How does a binder grip a surface where broad aromatic rings lie among charged and polar side chains? The rings offer area to cover, but any polar group buried along the way gives up water and needs a new partner. This is the problem posed by a site in the loops of a pentapeptide repeat-containing protein from an Actinomycetes bacterium.

The target sequence is: MDSSIDLNGGQLASRDFSGADLSNADLSSSNLWRANLCEVDLSGANLCRAFLCEVDLTGANLSNADLSGADLWSANLTGANLSGATLTGANMSGSNLEGAILPHNFGKIDSWSAGAWPTTLWPEGYGPVS

The binder, a nanobody (VHH), starts as: QVQLVESGGGLVQAGGSLRLSCAASGSTEYLHPEGWYRQAPGKQREVVATSLGGGRAEYADSVKGRFTISRDNDKNTVDLQMNNLKPEDTADYYCRALQHLGPGLEDDYWGQGTQVTVSS

Here is the predicted structure of the unmutated complex.
Amino acid sequence: MDSSIDLNGGQLASRDFSGADLSNADLSSSNLWRANLCEVDLSGANLCRAFLCEVDLTGANLSNADLSGADLWSANLTGANLSGATLTGANMSGSNLEGAILPHNFGKIDSWSAGAWPTTLWPEGYGPVS
Amino acid sequence: QVQLVESGGGLVQAGGSLRLSCAASGSTEYLHPEGWYRQAPGKQREVVATSLGGGRAEYADSVKGRFTISRDNDKNTVDLQMNNLKPEDTADYYCRALQHLGPGLEDDYWGQGTQVTVSS
Repeated sequence: MDSSIDLNGGQLASRDFSGADLSNADLSSSNLWRANLCEVDLSGANLCRAFLCEVDLTGANLSNADLSGADLWSANLTGANLSGATLTGANMSGSNLEGAILPHNFGKIDSWSAGAWPTTLWPEGYGPVS
Repeated sequence: QVQLVESGGGLVQAGGSLRLSCAASGSTEYLHPEGWYRQAPGKQREVVATSLGGGRAEYADSVKGRFTISRDNDKNTVDLQMNNLKPEDTADYYCRALQHLGPGLEDDYWGQGTQVTVSS
């Protein structure tokens, strides 16, 4: 492991990164609006404060990624691996997390946000208690 | 700046249909035409439908099965097909869009509204 890709602040909206190896990349504060990140390897990546609205992260590996303050409004995270990820202050409203693997402390520490509308689709057994 | 223009409102008898259209113009980069809201006299504004990524949509319970939202990202439009209208649907209808231009540059835009009146 030996080169970290630095895309800090990048203008990457609508780009197609599907299947790419972006492990440990610095994508902090980048604009990834509507980008295709399907099945991407983002393990260990820095996505702090990234704009991920409507992004496709289906099946992505986000293990140990830093998503602090990221805007995931209406993002598709179906089947994504978020084990060990940091989600402090992330906006998860309207995102789809069905089948995703969440960090082990998810919901025990008030580390994420989602409004009542639009509804976030949580993995089975997660989400707000009605 | 972004301008949202609604059209398609009017007077309709109960059981009838209307199609509302919302078109965005101006500086529309990174614009998400999010959805439709309504405000009946004496009530607070409420969400009717939201268009989400991947073709997903979400509807208020009172309109499920009767209303269909559709979005065209290339034309920056969001439309609301309203079927089987009821007097309870009478309201001013507003389209909303969100725009993310960078950190601290998130903007929220509303149209001027279009009146829907459903007579019994």

Residues are numbered sequentially along each chain, not by an antibody scheme. Structures and binding effects here are a model's predictions, presumably reasonable but never measured. Each variant is made from, and compared with, the leading design at that point, called the parent.

At the start, the binder's CDR1 loop lies near target Trp33 and Glu54, CDR2 reaches Trp73 and Trp117, and CDR3 meets Phe51 and Asp71.

## Variant 1

What happens when the binder receives Tyr59→Pro in CDR2 and Glu106→Leu in CDR3?

Predicted binding is about the same, so the starting design remains the parent. Tyrosine and proline at 59 both only graze target Trp117, and neither residue at 106 keeps a hold on the target. Elsewhere, binder His100 picks up target Trp73 while binder Tyr30 leaves target Ala13.

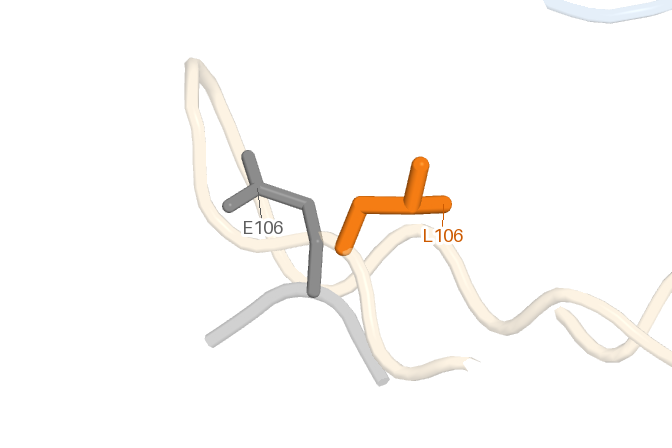
Glu106→Leu, with the old binder laid onto the new pose and no target residue near enough to draw; close-ups show old side chains gray, new ones orange and target residues blue. Only one of the repeated predictions is pictured each time, with dashes for its possible hydrogen bonds; the text goes by what most predictions agree on, which may be fewer bonds.

## Variant 2

How does Gly102→Asn in the binder's CDR3 fare?

Computed binding holds level, and the parent stays. Asparagine adds an amide that could form hydrogen bonds, but like glycine it merely brushes target Phe51, whose ring is a poor partner for it.

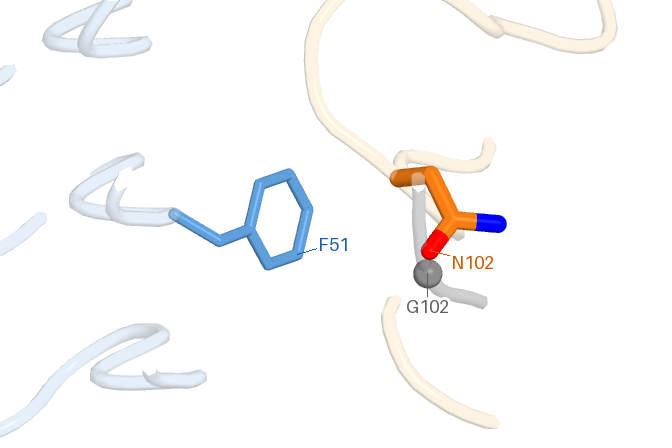
Gly102→Asn near target Phe51.

## Variant 3

What follows from Pro33→Trp in the binder's CDR1 together with Gly102→Met in CDR3?

The pair is computed to be unfavorable and is dropped. In the parent, binder Pro33 and Gly102 sit at the fringes of target Arg34 and Phe51, respectively. The variant cannot be placed reliably, so its contacts offer no explanation. Since position 102 tolerates asparagine, exchanging a rigid proline for a bulky ring is the likelier cause, though methionine is not tested alone.

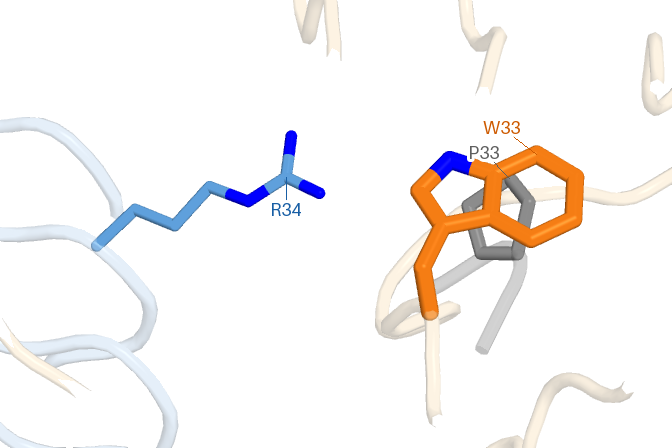
Binder Pro33→Trp near target Arg34.

## Variant 4

What does Tyr59→Arg do in the binder's CDR2?

It is computed to be neutral, leaving the parent in place. Tyrosine's faint contact with target Trp117 disappears, and arginine finds no lasting partner. That contact apparently contributes little.

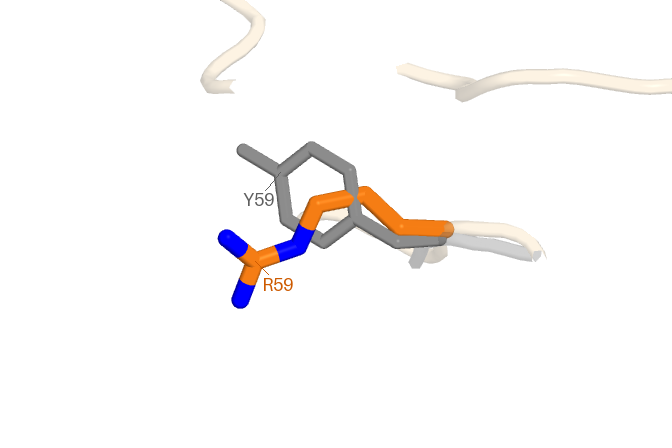
Tyr59→Arg, with the old binder laid onto the new pose and no target residue within drawing range.

## Variant 5

How does the binder respond to Tyr30→Thr in CDR1 and Leu101→Tyr in CDR3?

Computed binding goes up, and this variant becomes the parent. Binder Tyr30 lies against target Ala13 and Trp33, whereas the smaller threonine meets Phe51. Tyr101 just reaches Phe51, where leucine has no regular contact.

Binder Pro103 also settles against target Gly69 and Ala70, while binder His32 stops resting on target Glu54. The benefit may come from the loops reseating, and neither replacement can be credited alone.

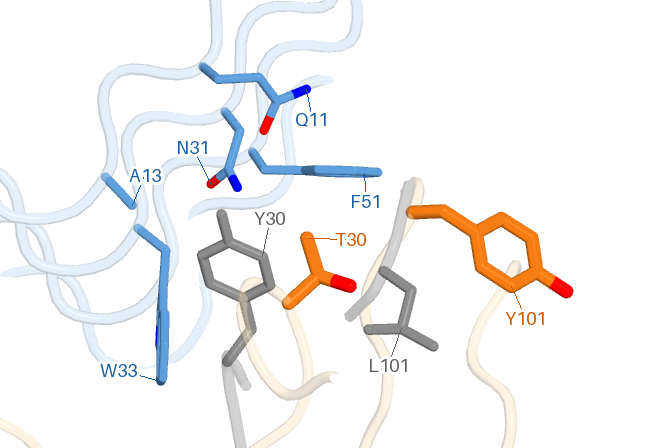
Tyr30→Thr and Leu101→Tyr with target Gln11, Ala13, Asn31, Trp33 and Phe51.

## Variant 6

What comes of Leu31→Asp in the binder's CDR1 with Gly53→Arg in CDR2?

Predicted binding is essentially unchanged, and neither replacement is kept. Arg53 preserves glycine's backbone hydrogen bond to target Ser74, lies against Glu54 and bonds to its backbone, and forms a salt bridge with Asp56. Asp31 loses leucine's slight touch on target Trp33.

Meanwhile, binder His100 loses its hydrogen bond to target Asp71, and binder Pro103 leaves Gly69 and Ala70. Gains in one loop may be cancelled by losses in another.

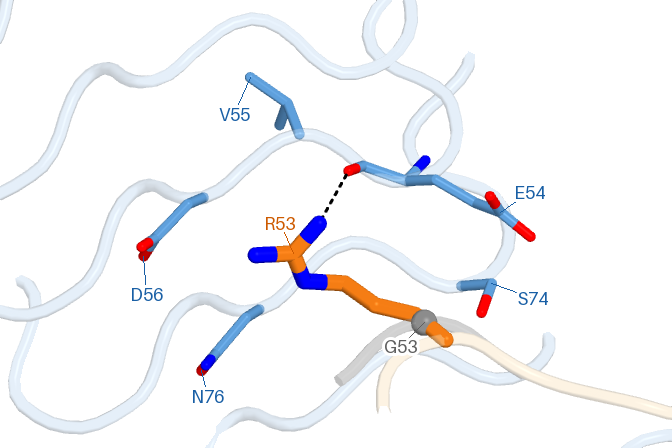
Gly53→Arg with target Glu54, Asp56 and Ser74.

## Variant 7

What is the effect of Leu52→Ala in the binder's CDR2 combined with Tyr101→Leu in CDR3?

Predicted binding is much weaker, so the parent stands. The model finds no dependable arrangement for this complex. In the parent, binder Leu52 nestles against target Trp73 and Pro118, a hydrophobic spot that alanine is probably too short to fill. Leu101 gives up a light contact with target Phe51 but is already present in the starting design, which points toward position 52 without isolating it.

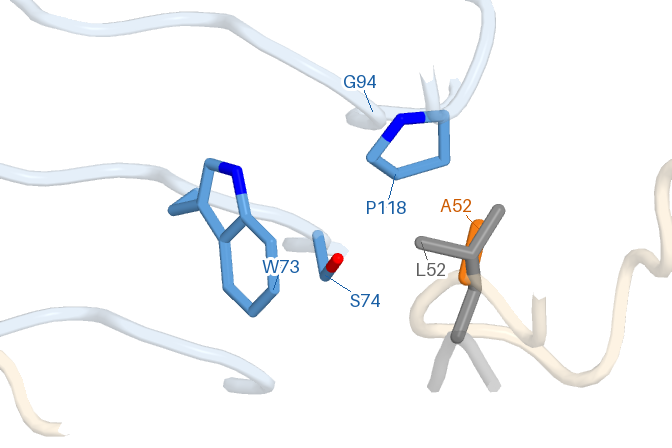
Leu52→Ala with target Trp73, Ser74, Gly94 and Pro118.

## Variant 8

And what of Thr28→Ser in the binder's CDR1 with Leu52→Phe in CDR2?

Computed binding goes down sharply, again without a trustworthy pose, and the variant is discarded. Binder Thr28 only skims target Trp33, so losing its methyl group seems the lesser change. Phenylalanine is hydrophobic like leucine, but its larger, flat ring may not fit beside target Trp73 and Pro118. The alanine and phenylalanine variants together suggest a need for leucine's size and shape, although each carries a second replacement.

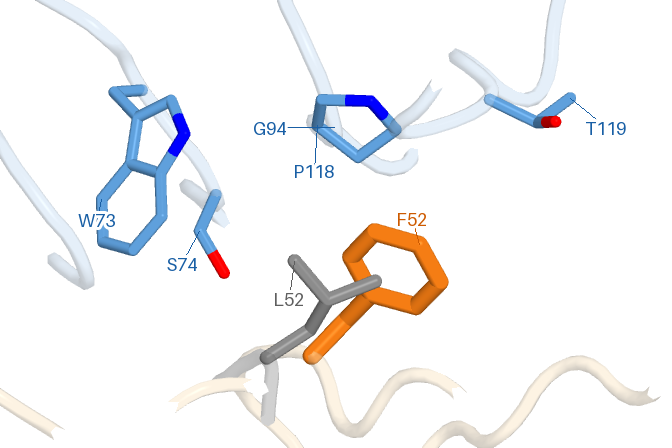
Leu52→Phe with target Trp73, Ser74, Pro118 and Thr119.

## Variant 9

Where does Gly53→Ala in the binder's CDR2 lead?

This replacement is computed to be favorable and is carried into a new parent. The backbone hydrogen bond to target Ser74 persists, and the added methyl group rests against Glu54. In CDR1, binder Glu29 gains a backbone hydrogen bond to target Trp33, and binder Thr30 meets the same residue.

Alanine may fill a small gap and steady the loop. Arginine also reaches target Glu54 from here, but its variant loses CDR3 contacts that this one keeps.

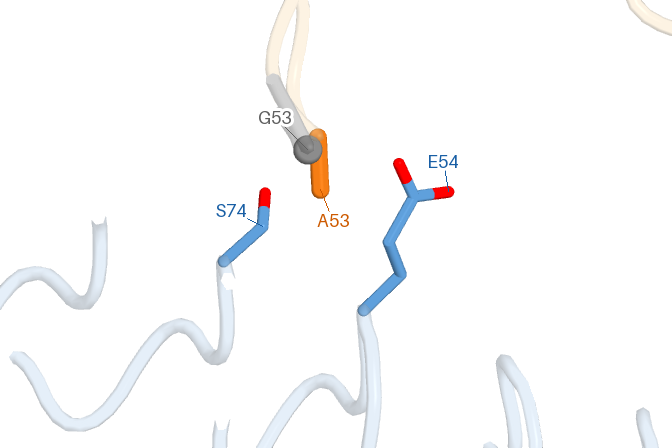
Gly53→Ala with target Glu54 and Ser74.

## Variant 10

What results from Leu31→Tyr in the binder's CDR1 and Leu98→Arg in CDR3?

Predicted binding is much stronger, and both replacements pass into the parent. Like leucine, Arg98 lies against target Trp73, but it adds a salt bridge to Asp71. Arginine suits a ring beside an acid, since its hydrocarbon stem can cover the ring while its charged tip meets the carboxylate. Neither residue at 31 engages the target consistently, so Arg98 is the likely, though unisolated, source of the gain.

Other contacts shift too. Binder Thr50, Leu52 and Tyr101 gain target Trp73, Ser74 and a hydrogen bond to Gln11, respectively. Binder Glu29 and Thr30 release target Trp33, and binder His32 leaves Trp73.

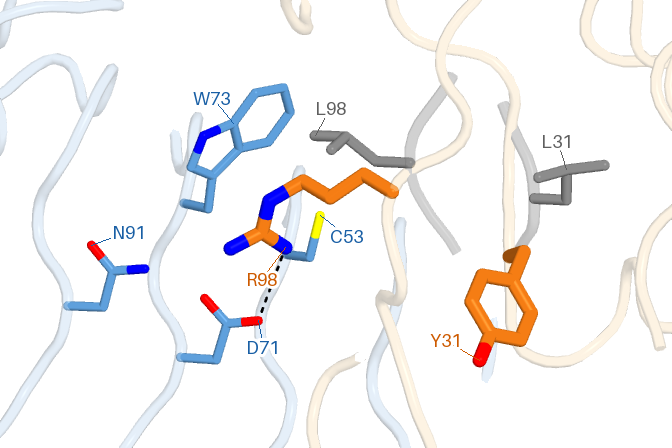
Leu98→Arg and Leu31→Tyr with target Cys53, Asp71, Trp73 and Asn91.

## Variant 11

How does Glu106→Arg in the binder's CDR3 turn out?

Computed binding hardly moves, so the parent is retained. Where glutamate has no stable partner, arginine lies against target Phe51 and forms a salt bridge with Asp71. Binder Arg98 already pairs with that acid, so a further positive charge may add too little to repay immobilizing a long side chain.

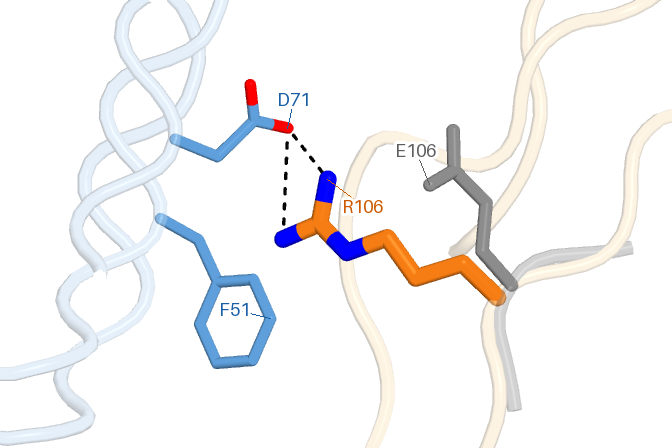
Glu106→Arg with target Phe51 and Asp71.

## Variant 12

What do Thr50→Arg and Tyr59→Val, both in the binder's CDR2, bring about?

Together they are computed to be strongly unfavorable, and neither is kept. Binder Thr50 touches target Trp73 and Trp117 and hydrogen-bonds to the latter. Arginine still meets Trp117, now bonding to its backbone, but loses Trp73. Val59 grazes Trp117 much as tyrosine does. Given the earlier tolerance at 59, the probable cause is a long, charged side chain in a space suited to threonine.

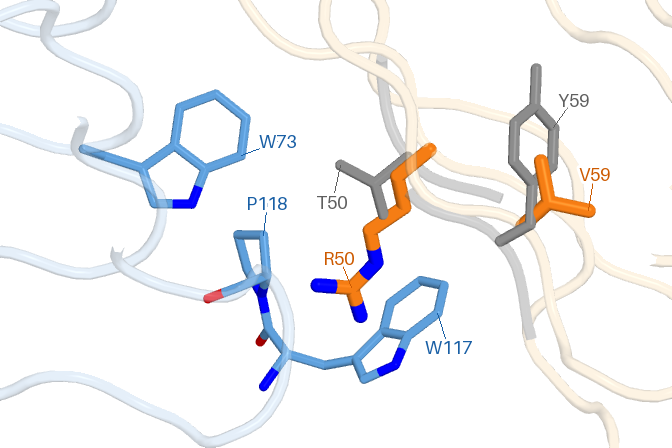
Thr50→Arg and Tyr59→Val with target Trp73, Trp117 and Pro118.

## Variant 13

What is the consequence of Ser51→Lys in the binder's CDR2?

Computed binding goes down steeply, and the parent is unchanged. Serine lightly touches target Glu54 and Trp73, while lysine only brushes Trp73 and forms no salt bridge. Binder Glu106 also comes close to the like-charged target Asp71. These changes hardly explain so large a loss, but lysine may disturb the loop between binder Thr50 and Leu52.

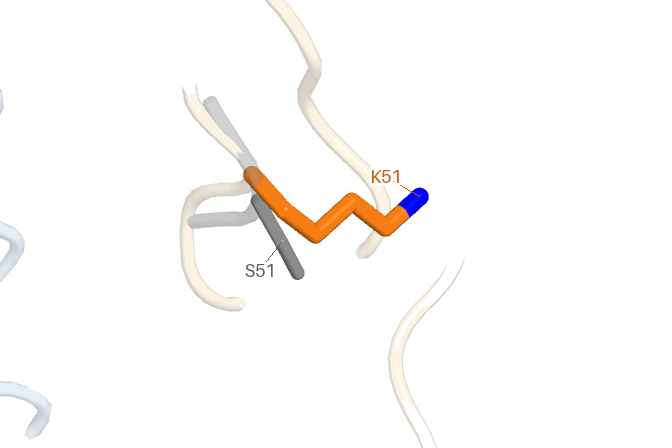
Ser51→Lys, with no target residue close enough to show.

## Variant 14

How does Tyr59→Thr in the binder's CDR2 compare?

Predicted binding stays about level, and the parent keeps its tyrosine. Both side chains make only glancing contact with target Trp117. As with proline and arginine, the ring appears dispensable.

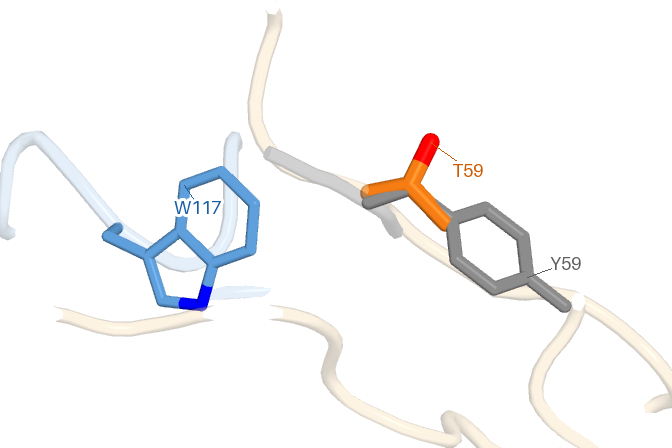
Tyr59→Thr near target Trp117.

## Variant 15

What happens with Glu58→Asp in the binder's CDR2 and Gly104→Phe in CDR3?

The combination is computed to be neutral and is not adopted. Although shorter, aspartate reproduces glutamate's contacts, lying against target Trp117 and Thr119 and hydrogen-bonding to Thr119's side chain and backbone. Phe104, like glycine, stays largely clear of the target.

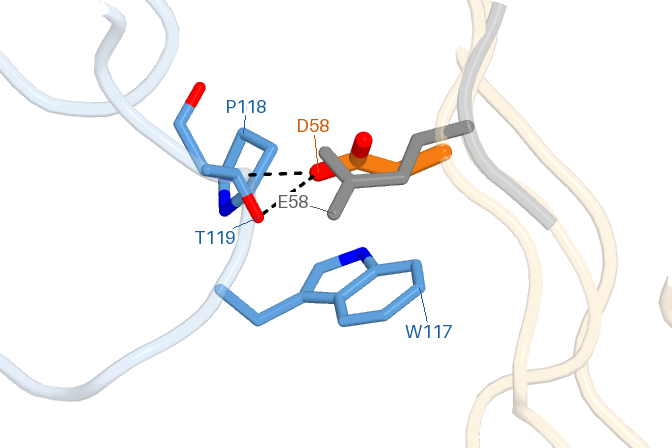
Glu58→Asp with target Trp117, Pro118 and Thr119.

## Variant 16

What does Glu58→Phe do in the binder's CDR2?

Predicted binding is far weaker, and the replacement is set aside. Phenylalanine still touches target Thr119 but cannot make the hydrogen bonds, and it loses Trp117. Binder Val47 and Thr50 lose Trp117 as well, including threonine's hydrogen bond. The carboxylate, which aspartate preserves, seems to anchor this whole edge of the interface.

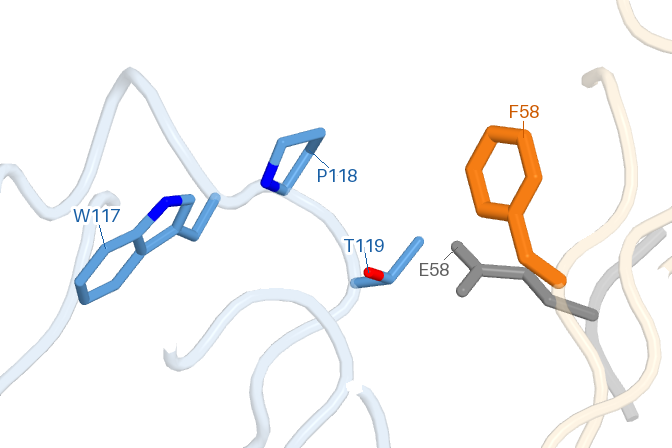
Glu58→Phe with target Trp117, Pro118 and Thr119.

## What this target wants

The best design is variant 10, which carries Tyr30→Thr, Leu31→Tyr, Gly53→Ala, Leu98→Arg and Leu101→Tyr. Its predicted binding is much stronger than the starting design's, and its interface is modelled with confidence.

Its sequence is: QVQLVESGGGLVQAGGSLRLSCAASGSTETYHPEGWYRQAPGKQREVVATSLAGGRAEYADSVKGRFTISRDNDKNTVDLQMNNLKPEDTADYYCRARQHYGPGLEDDYWGQGTQVTVSS

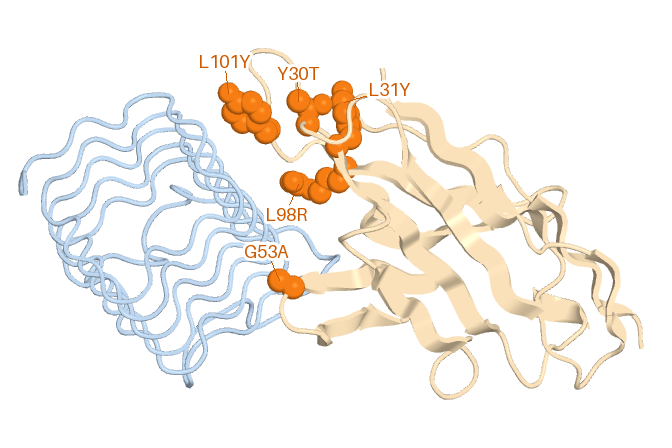
The final complex, with the target pale blue, the binder pale orange and side chains that differ from the start as orange spheres.

The predictions favor a closely fitted CDR2. They point to a small polar threonine at 50 between target Trp73 and Trp117, serine at 51, leucine at 52 against Trp73 and Pro118, and alanine at 53 beside Glu54. Position 58 calls for an acid of either length to hydrogen-bond with target Thr119.

In CDR3, they favor arginine at 98, spanning target Asp71 and Trp73. Tyrosine at 101 meets target Gln11, Asn31 and Phe51, though its benefit is not separated from that of binder Thr30. In the framework, binder Val47, Arg71 and Asn73 contact target Trp117, Glu54 and Arg34, respectively, but are never varied.

The predictions argue against long, positive side chains at binder positions 50 and 51, and against a ring in place of the acid at 58. Less certainly, they discourage resizing binder Leu52 or putting tryptophan in place of binder Pro33. Binder positions 59, 104 and 106 appear permissive but offer little, and extra salt bridges do not by themselves make predicted binding stronger.